# Reshaping a minibinder against a Sulfolobaceae thioesterase domain protein

The starting design was a helical minibinder of 94 residues that laid its second and third helices across several strands and a loop of its target, a thioesterase domain-containing protein from Sulfolobaceae.

Target sequence, possibly one domain of the full protein: MSVTQQDLITYIESHPMSKLLELKVEEITEDRVVVKFPFKELISIPGDMVHGGISMYVLDTVCWSVARLVSDTQVLTLELKFSFLEPLKGKEFRVIGKILKKGKRTIFAEGEIYNDKGKLCVKALGTFMKVN

Starting binder: MKELIEQIKAALAMEGVPVDDFKFAVLLLFYNVSNELFDKFRDKFDALEDVVVDYFLIIGERGADEKDDEKFRKNARKAMRELLKEVEKEDKNN

The predicted pose of the binder on its target:
Amino acid sequence: MSVTQQDLITYIESHPMSKLLELKVEEITEDRVVVKFPFKELISIPGDMVHGGISMYVLDTVCWSVARLVSDTQVLTLELKFSFLEPLKGKEFRVIGKILKKGKRTIFAEGEIYNDKGKLCVKALGTFMKVN
Amino acid sequence: MKELIEQIKAALAMEGVPVDDFKFAVLLLFYNVSNELFDKFRDKFDALEDVVVDYFLIIGERGADEKDDEKFRKNARKAMRELLKEVEKEDKNN
Repeated sequence: MSVTQQDLITYIESHPMSKLLELKVEEITEDRVVVKFPFKELISIPGDMVHGGISMYVLDTVCWSVARLVSDTQVLTLELKFSFLEPLKGKEFRVIGKILKKGKRTIFAEGEIYNDKGKLCVKALGTFMKVN
Repeated sequence: MKELIEQIKAALAMEGVPVDDFKFAVLLLFYNVSNELFDKFRDKFDALEDVVVDYFLIIGERGADEKDDEKFRKNARKAMRELLKEVEKEDKNN
């Protein structure tokens, strides 16, 4: 029931939405997943900023992936809380997911999106339940 | 350790707030606690975790009514008070 790093790369990059976004895995370690995606007008709203729903999609993808990486079993999202701290503008964005805590029945993770000037723009806190 | 004590007390002091705000304050205990303290008090964190997960499952299966919300508040507060007792006991011994 465990997954490999290659399984996660495939999960992240092969989804039709990820292909549309050009989402690429930059790094997977034992407790982190890092991806990048470029700005595209297709995913923007007025003001040349990324639509909040796209931010939520990539953060969910990365948080779930890092939770799945450290779990012996499948995981389901119980809750994600998003904080939109700054408009997400720039040419390329970096998304970092990492484990905060491994509980008995749950995994706690965080996700962050940085713009190409290194500023934190969006943050997620996620709770995932381990399932059989 | 003093930071964990203050965070638990702050969550316990939340009265008259929407249940979702209270629930998030409970989740913040898990997000913020150091791995060292989480492991030291794991049995108490496990009990609190069970309360939170069981509430999430009720929401997902049928939605929670006011009775479910009040039971969650009661059970979460009880688990947090038991956690607080253990953390305070250990803090005094150090």

On binder helix 2, F24, F30 and Y31 covered a largely hydrophobic patch around target L100, F108 and L125, while K23 paired with target E79. Binder V33, N35 and F38 gathered around target K101. Along helix 3, the acidic D46, E49, D50 and D54 faced the target's basic K104 and R105 loop, and F56 and L57 reached target L78 and M129, respectively.

All structures and binding effects here were computed, not measured. Each candidate was built from, and compared with, the best design up to that point, called the template.

## 1. F24Y

Binder F24 rested against target K81 and L125, and tyrosine added a hydroxyl to its ring. Predicted binding was essentially unchanged, so the template stayed. Y24 kept the contact with K81 but lost L125, suggesting some tolerance at this position.

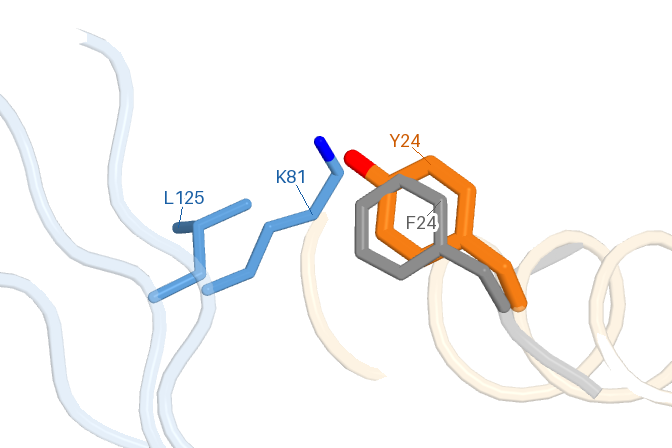
F24Y beside target K81 and L125, with the old side chain in gray, the new one in orange and target residues in blue. The close-ups each come from a single predicted structure, whose polar contacts are dashed; the description keeps to bonds found in a majority of the models.

## 2. Y31R+F38Y+E49Y

Binder Y31 lay against target L100, F108, L125 and G126 and hydrogen-bonded to T127. F38 touched target K101, and E49 hydrogen-bonded to the backbone of target K104, R105 and T106 and to the T106 side chain.

Predicted affinity was far lower, and the candidate was dropped. The binder could not be placed reliably, leaving its new contacts unknown. Removing the loop-binding carboxylate or bringing charge into the hydrophobic patch could each have been costly.

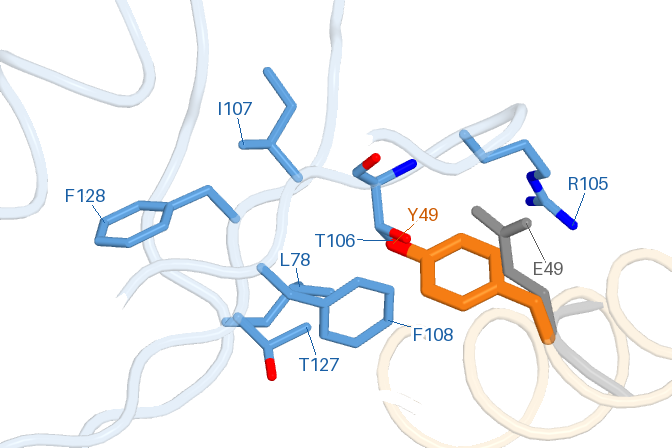
E49Y, overlaid on the template's pose, near target R105, T106, F108 and T127.

## 3. Y31L+N35Q+R42Y

Binder Y31 occupied the hydrophobic patch, N35 leaned on target K101, and R42 only grazed target K102 and G103. The combination was computed to be highly unfavorable and was not kept. No dependable binding geometry emerged. Leucine may have lacked the reach and flat face of the ring at 31, although the other mutations could also have been responsible.

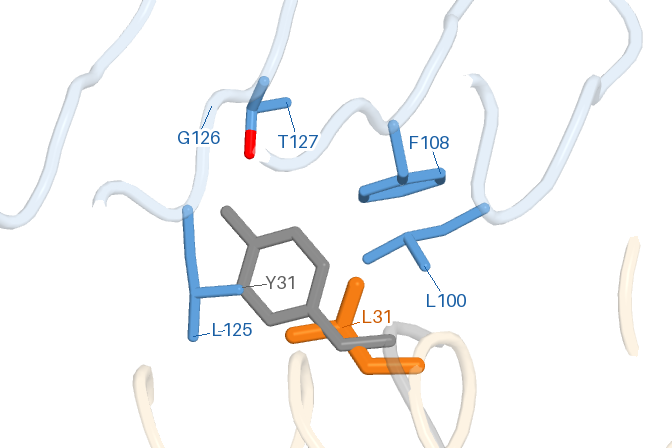
Y31L with target L100, F108, L125, G126 and T127.

## 4. F30Y+R42E+E49Q

Binder F30 contacted target F108, R42 sat at the fringe near target K102 and G103, and E49 held the target loop. Predicted binding was much weaker, and the template was retained. The variant's position on the target was uncertain. Backbone NH groups generally favor a carboxylate over a neutral amide, which made E49Q a plausible but unproven cause.

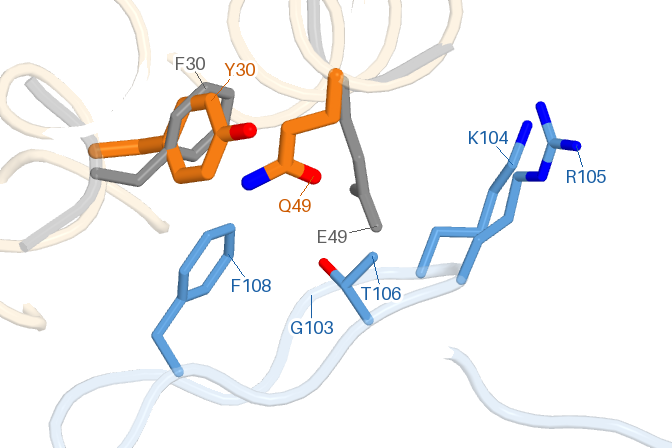
E49Q and F30Y, overlaid on the template's pose, with target G103 to T106 and F108.

## 5. L27I+D46N+E49R

Binder L27 lightly brushed target E79, F108 and T127, D46 lay against target K104, and E49 bonded to the adjacent backbone. The predicted effect was strongly negative, and none of the mutations was kept. There was no trustworthy model of the complex. Removing two acids and adding an arginine opposite target K104 and R105 probably spoiled the charge match.

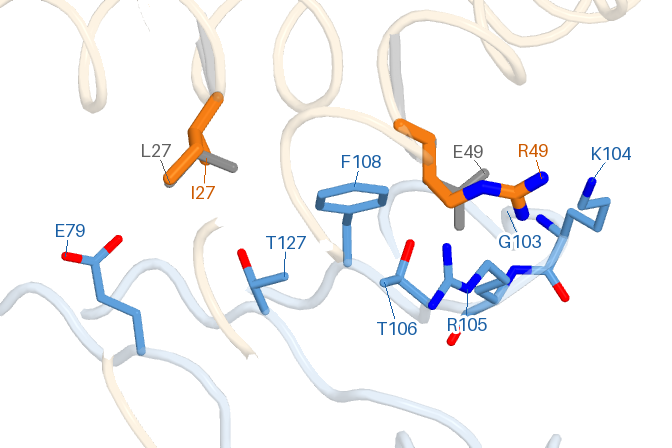
E49R and L27I, overlaid on the template's pose, with target E79, G103 to T106, F108 and T127.

## 6. E49D

Binder E49 contacted target G103 through T106, and aspartate kept its charge on a side chain one carbon shorter. Predicted binding was improved, and this candidate became the template.

D49 hydrogen-bonded to the backbone of target K104 and R105 and to the T106 side chain. Elsewhere, binder Y31 gained a hydrogen bond to the target G126 backbone, F38 reached target K102, and D50 settled against target K104. The shorter acid may have let the binder seat more closely while still holding the loop.

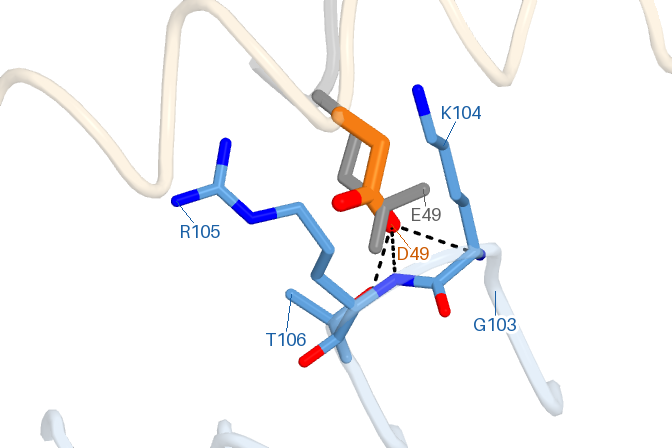
E49D with target G103, K104, R105 and T106.

## 7. A11T+Y31H

Binder A11, on helix 1, had no consistent target contact, whereas Y31 covered the hydrophobic patch and hydrogen-bonded to target G126 and T127. Predicted affinity was lower, so the template stood. H31 still touched target L100, F108 and L125 but made neither hydrogen bond. Their loss was the likeliest explanation, though T11, also clear of the target, might have affected the fold.

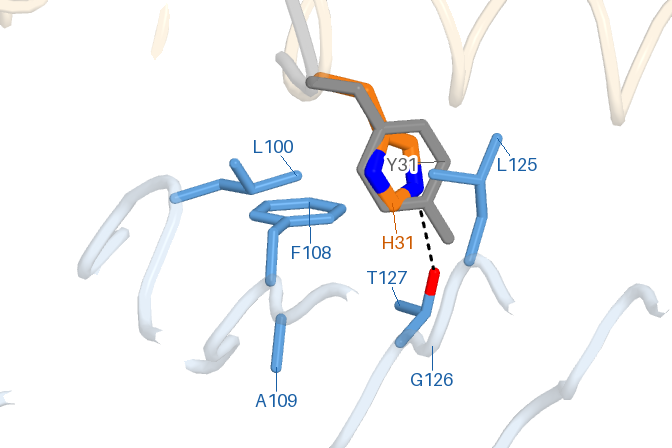
Y31H among target L100, F108, L125, G126 and T127.

## 8. N35Q

In this template, binder N35 hydrogen-bonded to target K101. Lengthening its amide side chain left predicted affinity about the same, and the mutation was not adopted. Q35 merely skimmed target L100 and K101, and binder F38 lost a contact with target G103. Apparently neither that contact nor the hydrogen bond contributed much.

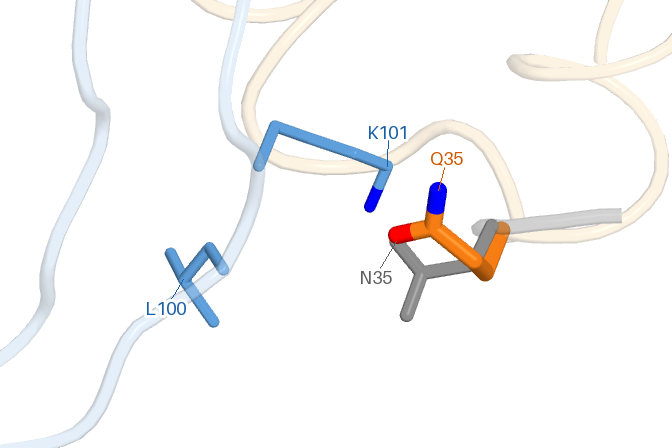
N35Q next to target L100 and K101.

## 9. S34A+D46G+F56Y

Binder S34, in the loop after helix 2, made marginal contact with target K101. D46 touched target K104, and F56 lay over target L78 and E79. Predicted binding was sharply reduced, and the candidate was set aside. Its docking was too uncertain to interpret. Glycine could have loosened helix 3 while removing a useful charge, or the added hydroxyl at 56 could have fitted poorly.

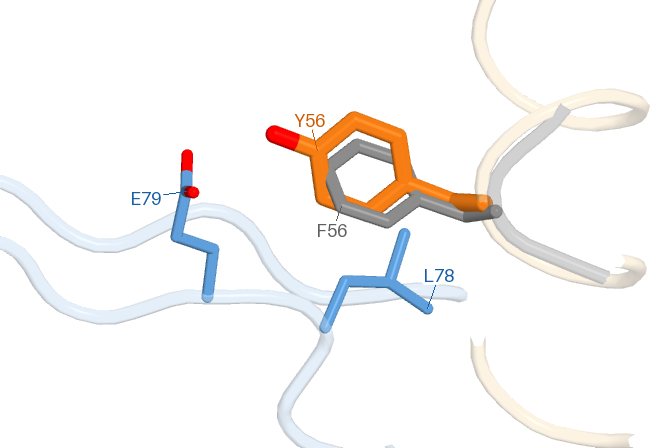
F56Y, overlaid on the template's pose, with target L78 and E79.

## 10. L27E+Y31H+M80L

Binder L27 was just within reach of target E79, F108 and T127. Y31 filled the hydrophobic patch and bonded to target G126 and T127, while M80, on helix 4, was outside the interface. The combination was computed to be favorable, and all three mutations joined E49D in the template.

E27 rested against target F108, although close to the like charge of target E79. H31 kept target L100, F108 and L125 without the hydrogen bonds, L80 made no lasting contact, and binder F38 lost target K102 and G103. These contacts did not explain the gain. Because Y31H had also appeared in the unfavorable candidate 7, its accompanying mutations seemed to decide the result.

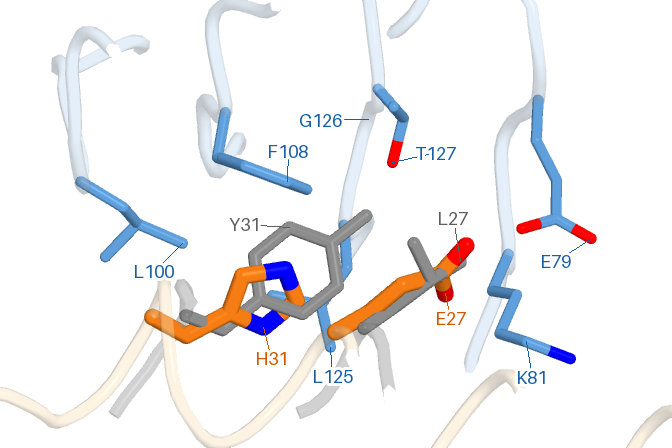
Y31H and L27E with target E79, K81, L100, F108 and L125 to T127.

## 11. L29I+L37A

Neither binder L29, on helix 2, nor L37, on helix 3, engaged the target consistently. The predicted effect was neutral, and both leucines were retained. I29 and A37 also stayed out of the interface, probably explaining why they mattered so little.

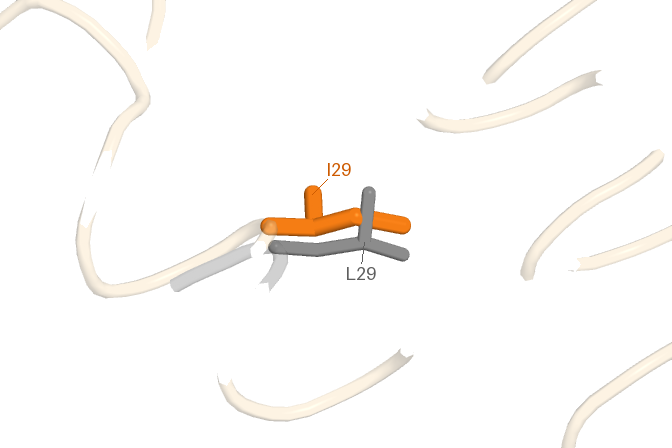
L29I, with no target residue near enough to draw.

## 12. F56E

The ring of binder F56 covered target L78 and E79. With glutamate in its place, predicted binding was weaker, and the template kept phenylalanine. E56 still touched L78 but put a negative charge beside E79. Repulsion and the loss of a broad nonpolar surface were the likely costs.

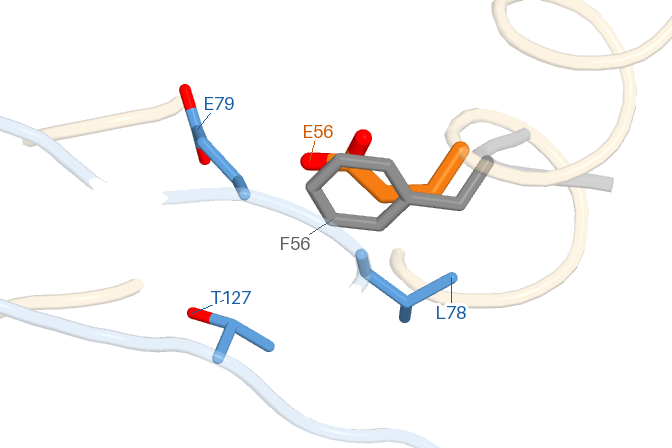
F56E with target L78, E79 and T127.

## 13. F38W+D50E+F56L

Binder F38 lay against target K101, D50 formed salt bridges with target K104 and R105, and F56 met target L78 and E79. Predicted affinity was much lower, and the candidate was discarded. The model settled on no reliable arrangement. Each mutation preserved chemical class but altered size, suggesting that shape mattered at one or more of these sites.

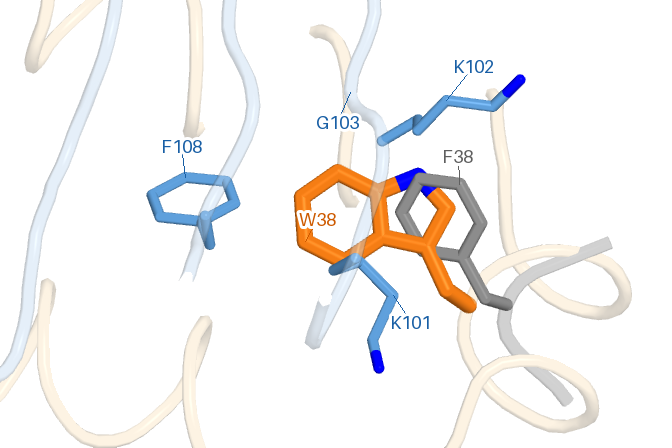
F38W near target K101, K102, G103 and F108.

## 14. L12I

Binder L12 sat on helix 1 without a regular partner on the target. Predicted binding was about the same with isoleucine, and the template did not change. I12 likewise made no stable contact, and the helix presumably accommodated the different branching.

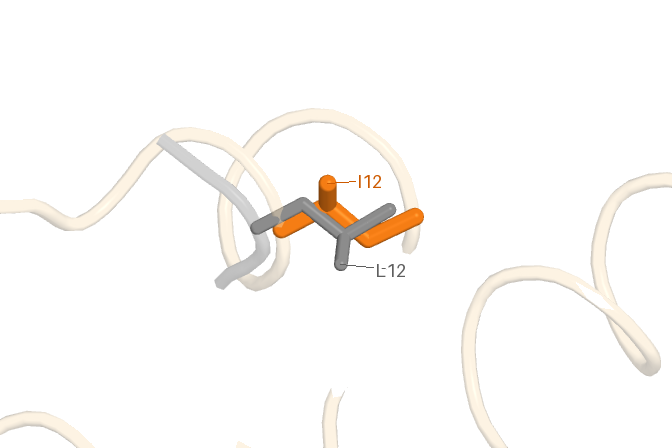
L12I, with no target residue within drawing distance.

## 15. K23L+F41N

Binder K23 formed a salt bridge with target E79, while F41, on helix 3, had no persistent target contact. Predicted affinity was higher, and both mutations were carried into the template.

Neither L23 nor N41 steadily touched the target, but binder E27 gained a hydrogen bond to target T127. A small adjustment of helix 2 may have allowed that bond, and exposed salt bridges often contribute little because water competes for both charges. Neither mutation could be credited alone.

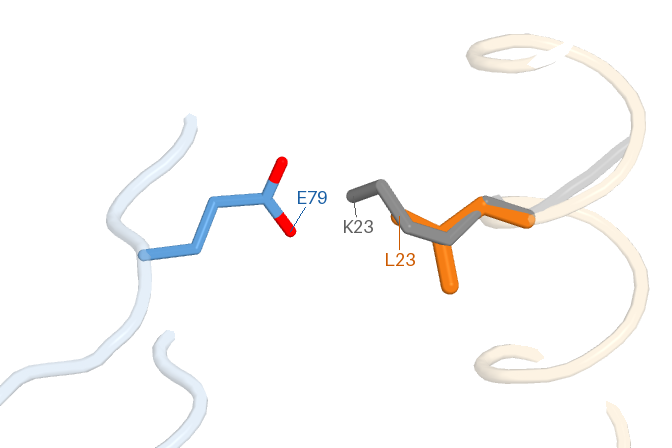
K23L opposite target E79.

## 16. E27K+F30L+S34R

Binder E27 hydrogen-bonded to target T127 and, like F30, touched target F108. S34 lay just beside target K101. The predicted effect was strongly negative, so the template remained. The binding orientation was unresolved. Any attraction between K27 and target E79 seemed insufficient, perhaps outweighed by poorer coverage of F108, loss of the T127 bond, or repulsion between R34 and K101.

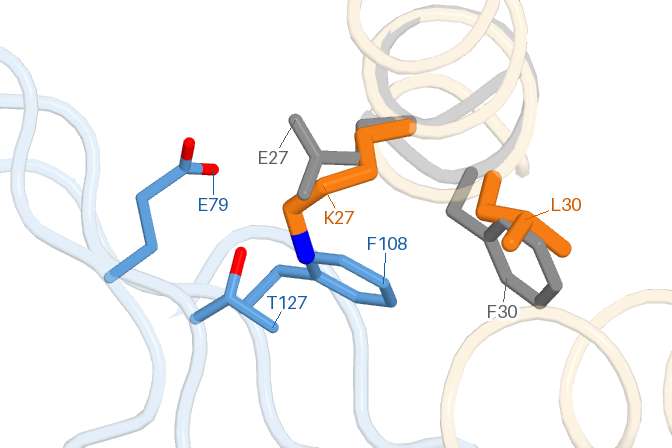
E27K and F30L, overlaid on the template's pose, with target E79, F108 and T127.

## 17. D39E

Binder D39, on helix 3, made no sustained contact with the target. The mutation was computed to be neutral and was not carried forward. E39 kept the charge and found no target partner either, so the added length probably had nothing to act on.

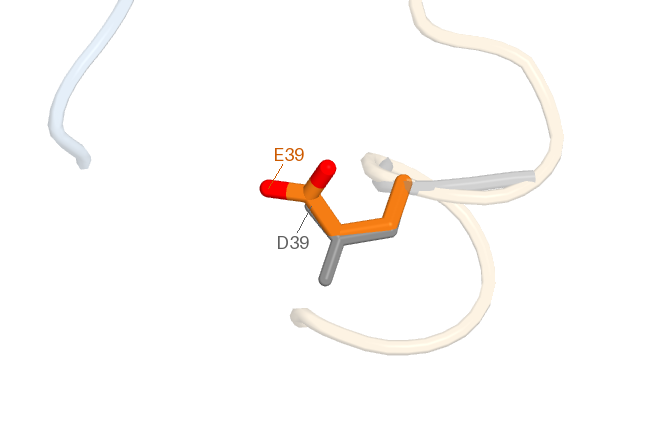
D39E, with no target residue close enough to show.

## 18. E27L+N35D+F38W

Binder E27 contacted target F108 and T127, N35 hydrogen-bonded to target K101, and F38 rested on the same lysine. Predicted binding was greatly reduced, and the candidate was rejected. No credible placement was available to show new contacts. Both candidates with F38W fared badly, as did both that replaced E27, so excess bulk at 38 and loss of the polar contact at 27 were both possible causes.

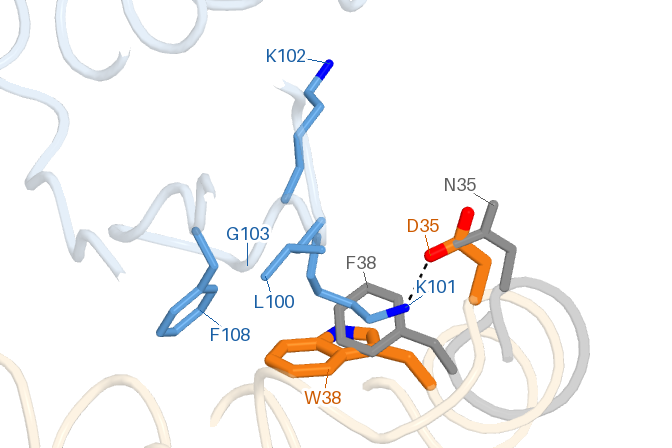
F38W and N35D with target L100 to G103 and F108.

## The final design and what the target favors

The best design was candidate 15, which carried K23L+L27E+Y31H+F41N+E49D+M80L. Its predicted binding was far stronger than that of the starting design, and its interface was modelled with confidence.

Final binder: MKELIEQIKAALAMEGVPVDDFLFAVELLFHNVSNELFDKNRDKFDALDDVVVDYFLIIGERGADEKDDEKFRKNARKALRELLKEVEKEDKNN

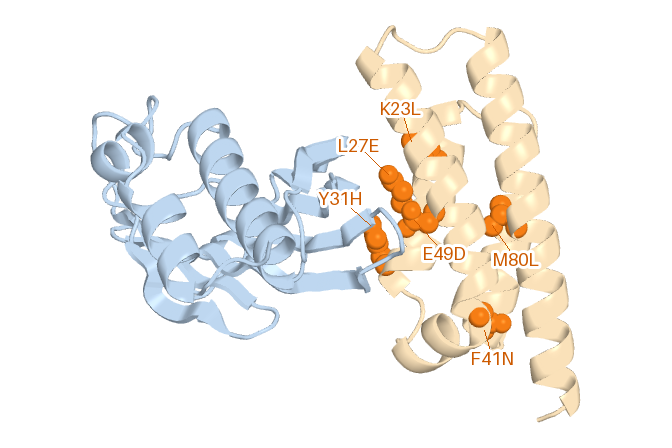
The final complex, with the target in pale blue, the binder in pale orange and side chains that differ from the start as orange spheres.

The predictions favored an acidic face on helix 3 opposite the target's K104 to T106 segment. Binder D49 held the backbone there, D50 and D54 formed salt bridges, and D46 lay against target K104. Aspartate at 49 was the only improvement traced to a single mutation. Every candidate that removed the acid at 49 or 46 fared far worse, though always alongside other mutations.

Over the strands, the favored design used rings and nonpolar side chains. Binder F24, F30 and H31 covered the patch around target L100, F108 and L125, F38 and V33 met target K101, F56 covered target L78 and E79, and V53 and L57 touched target M129. Tyrosine was tolerated at 24, and histidine at 31 was favored only together with L27E+M80L. Binder E27 supplied a hydrogen bond to target T127, whereas the salt bridge from 23 and the hydrogen bond from 35 appeared dispensable.

The predictions argued directly against glutamate at 56, beside target E79. Less certainly, since the evidence came from combined mutations, they argued against losing the ring at 30 or 31, enlarging F38, replacing E27, or adding positive charge near the target's K101 to R105 stretch.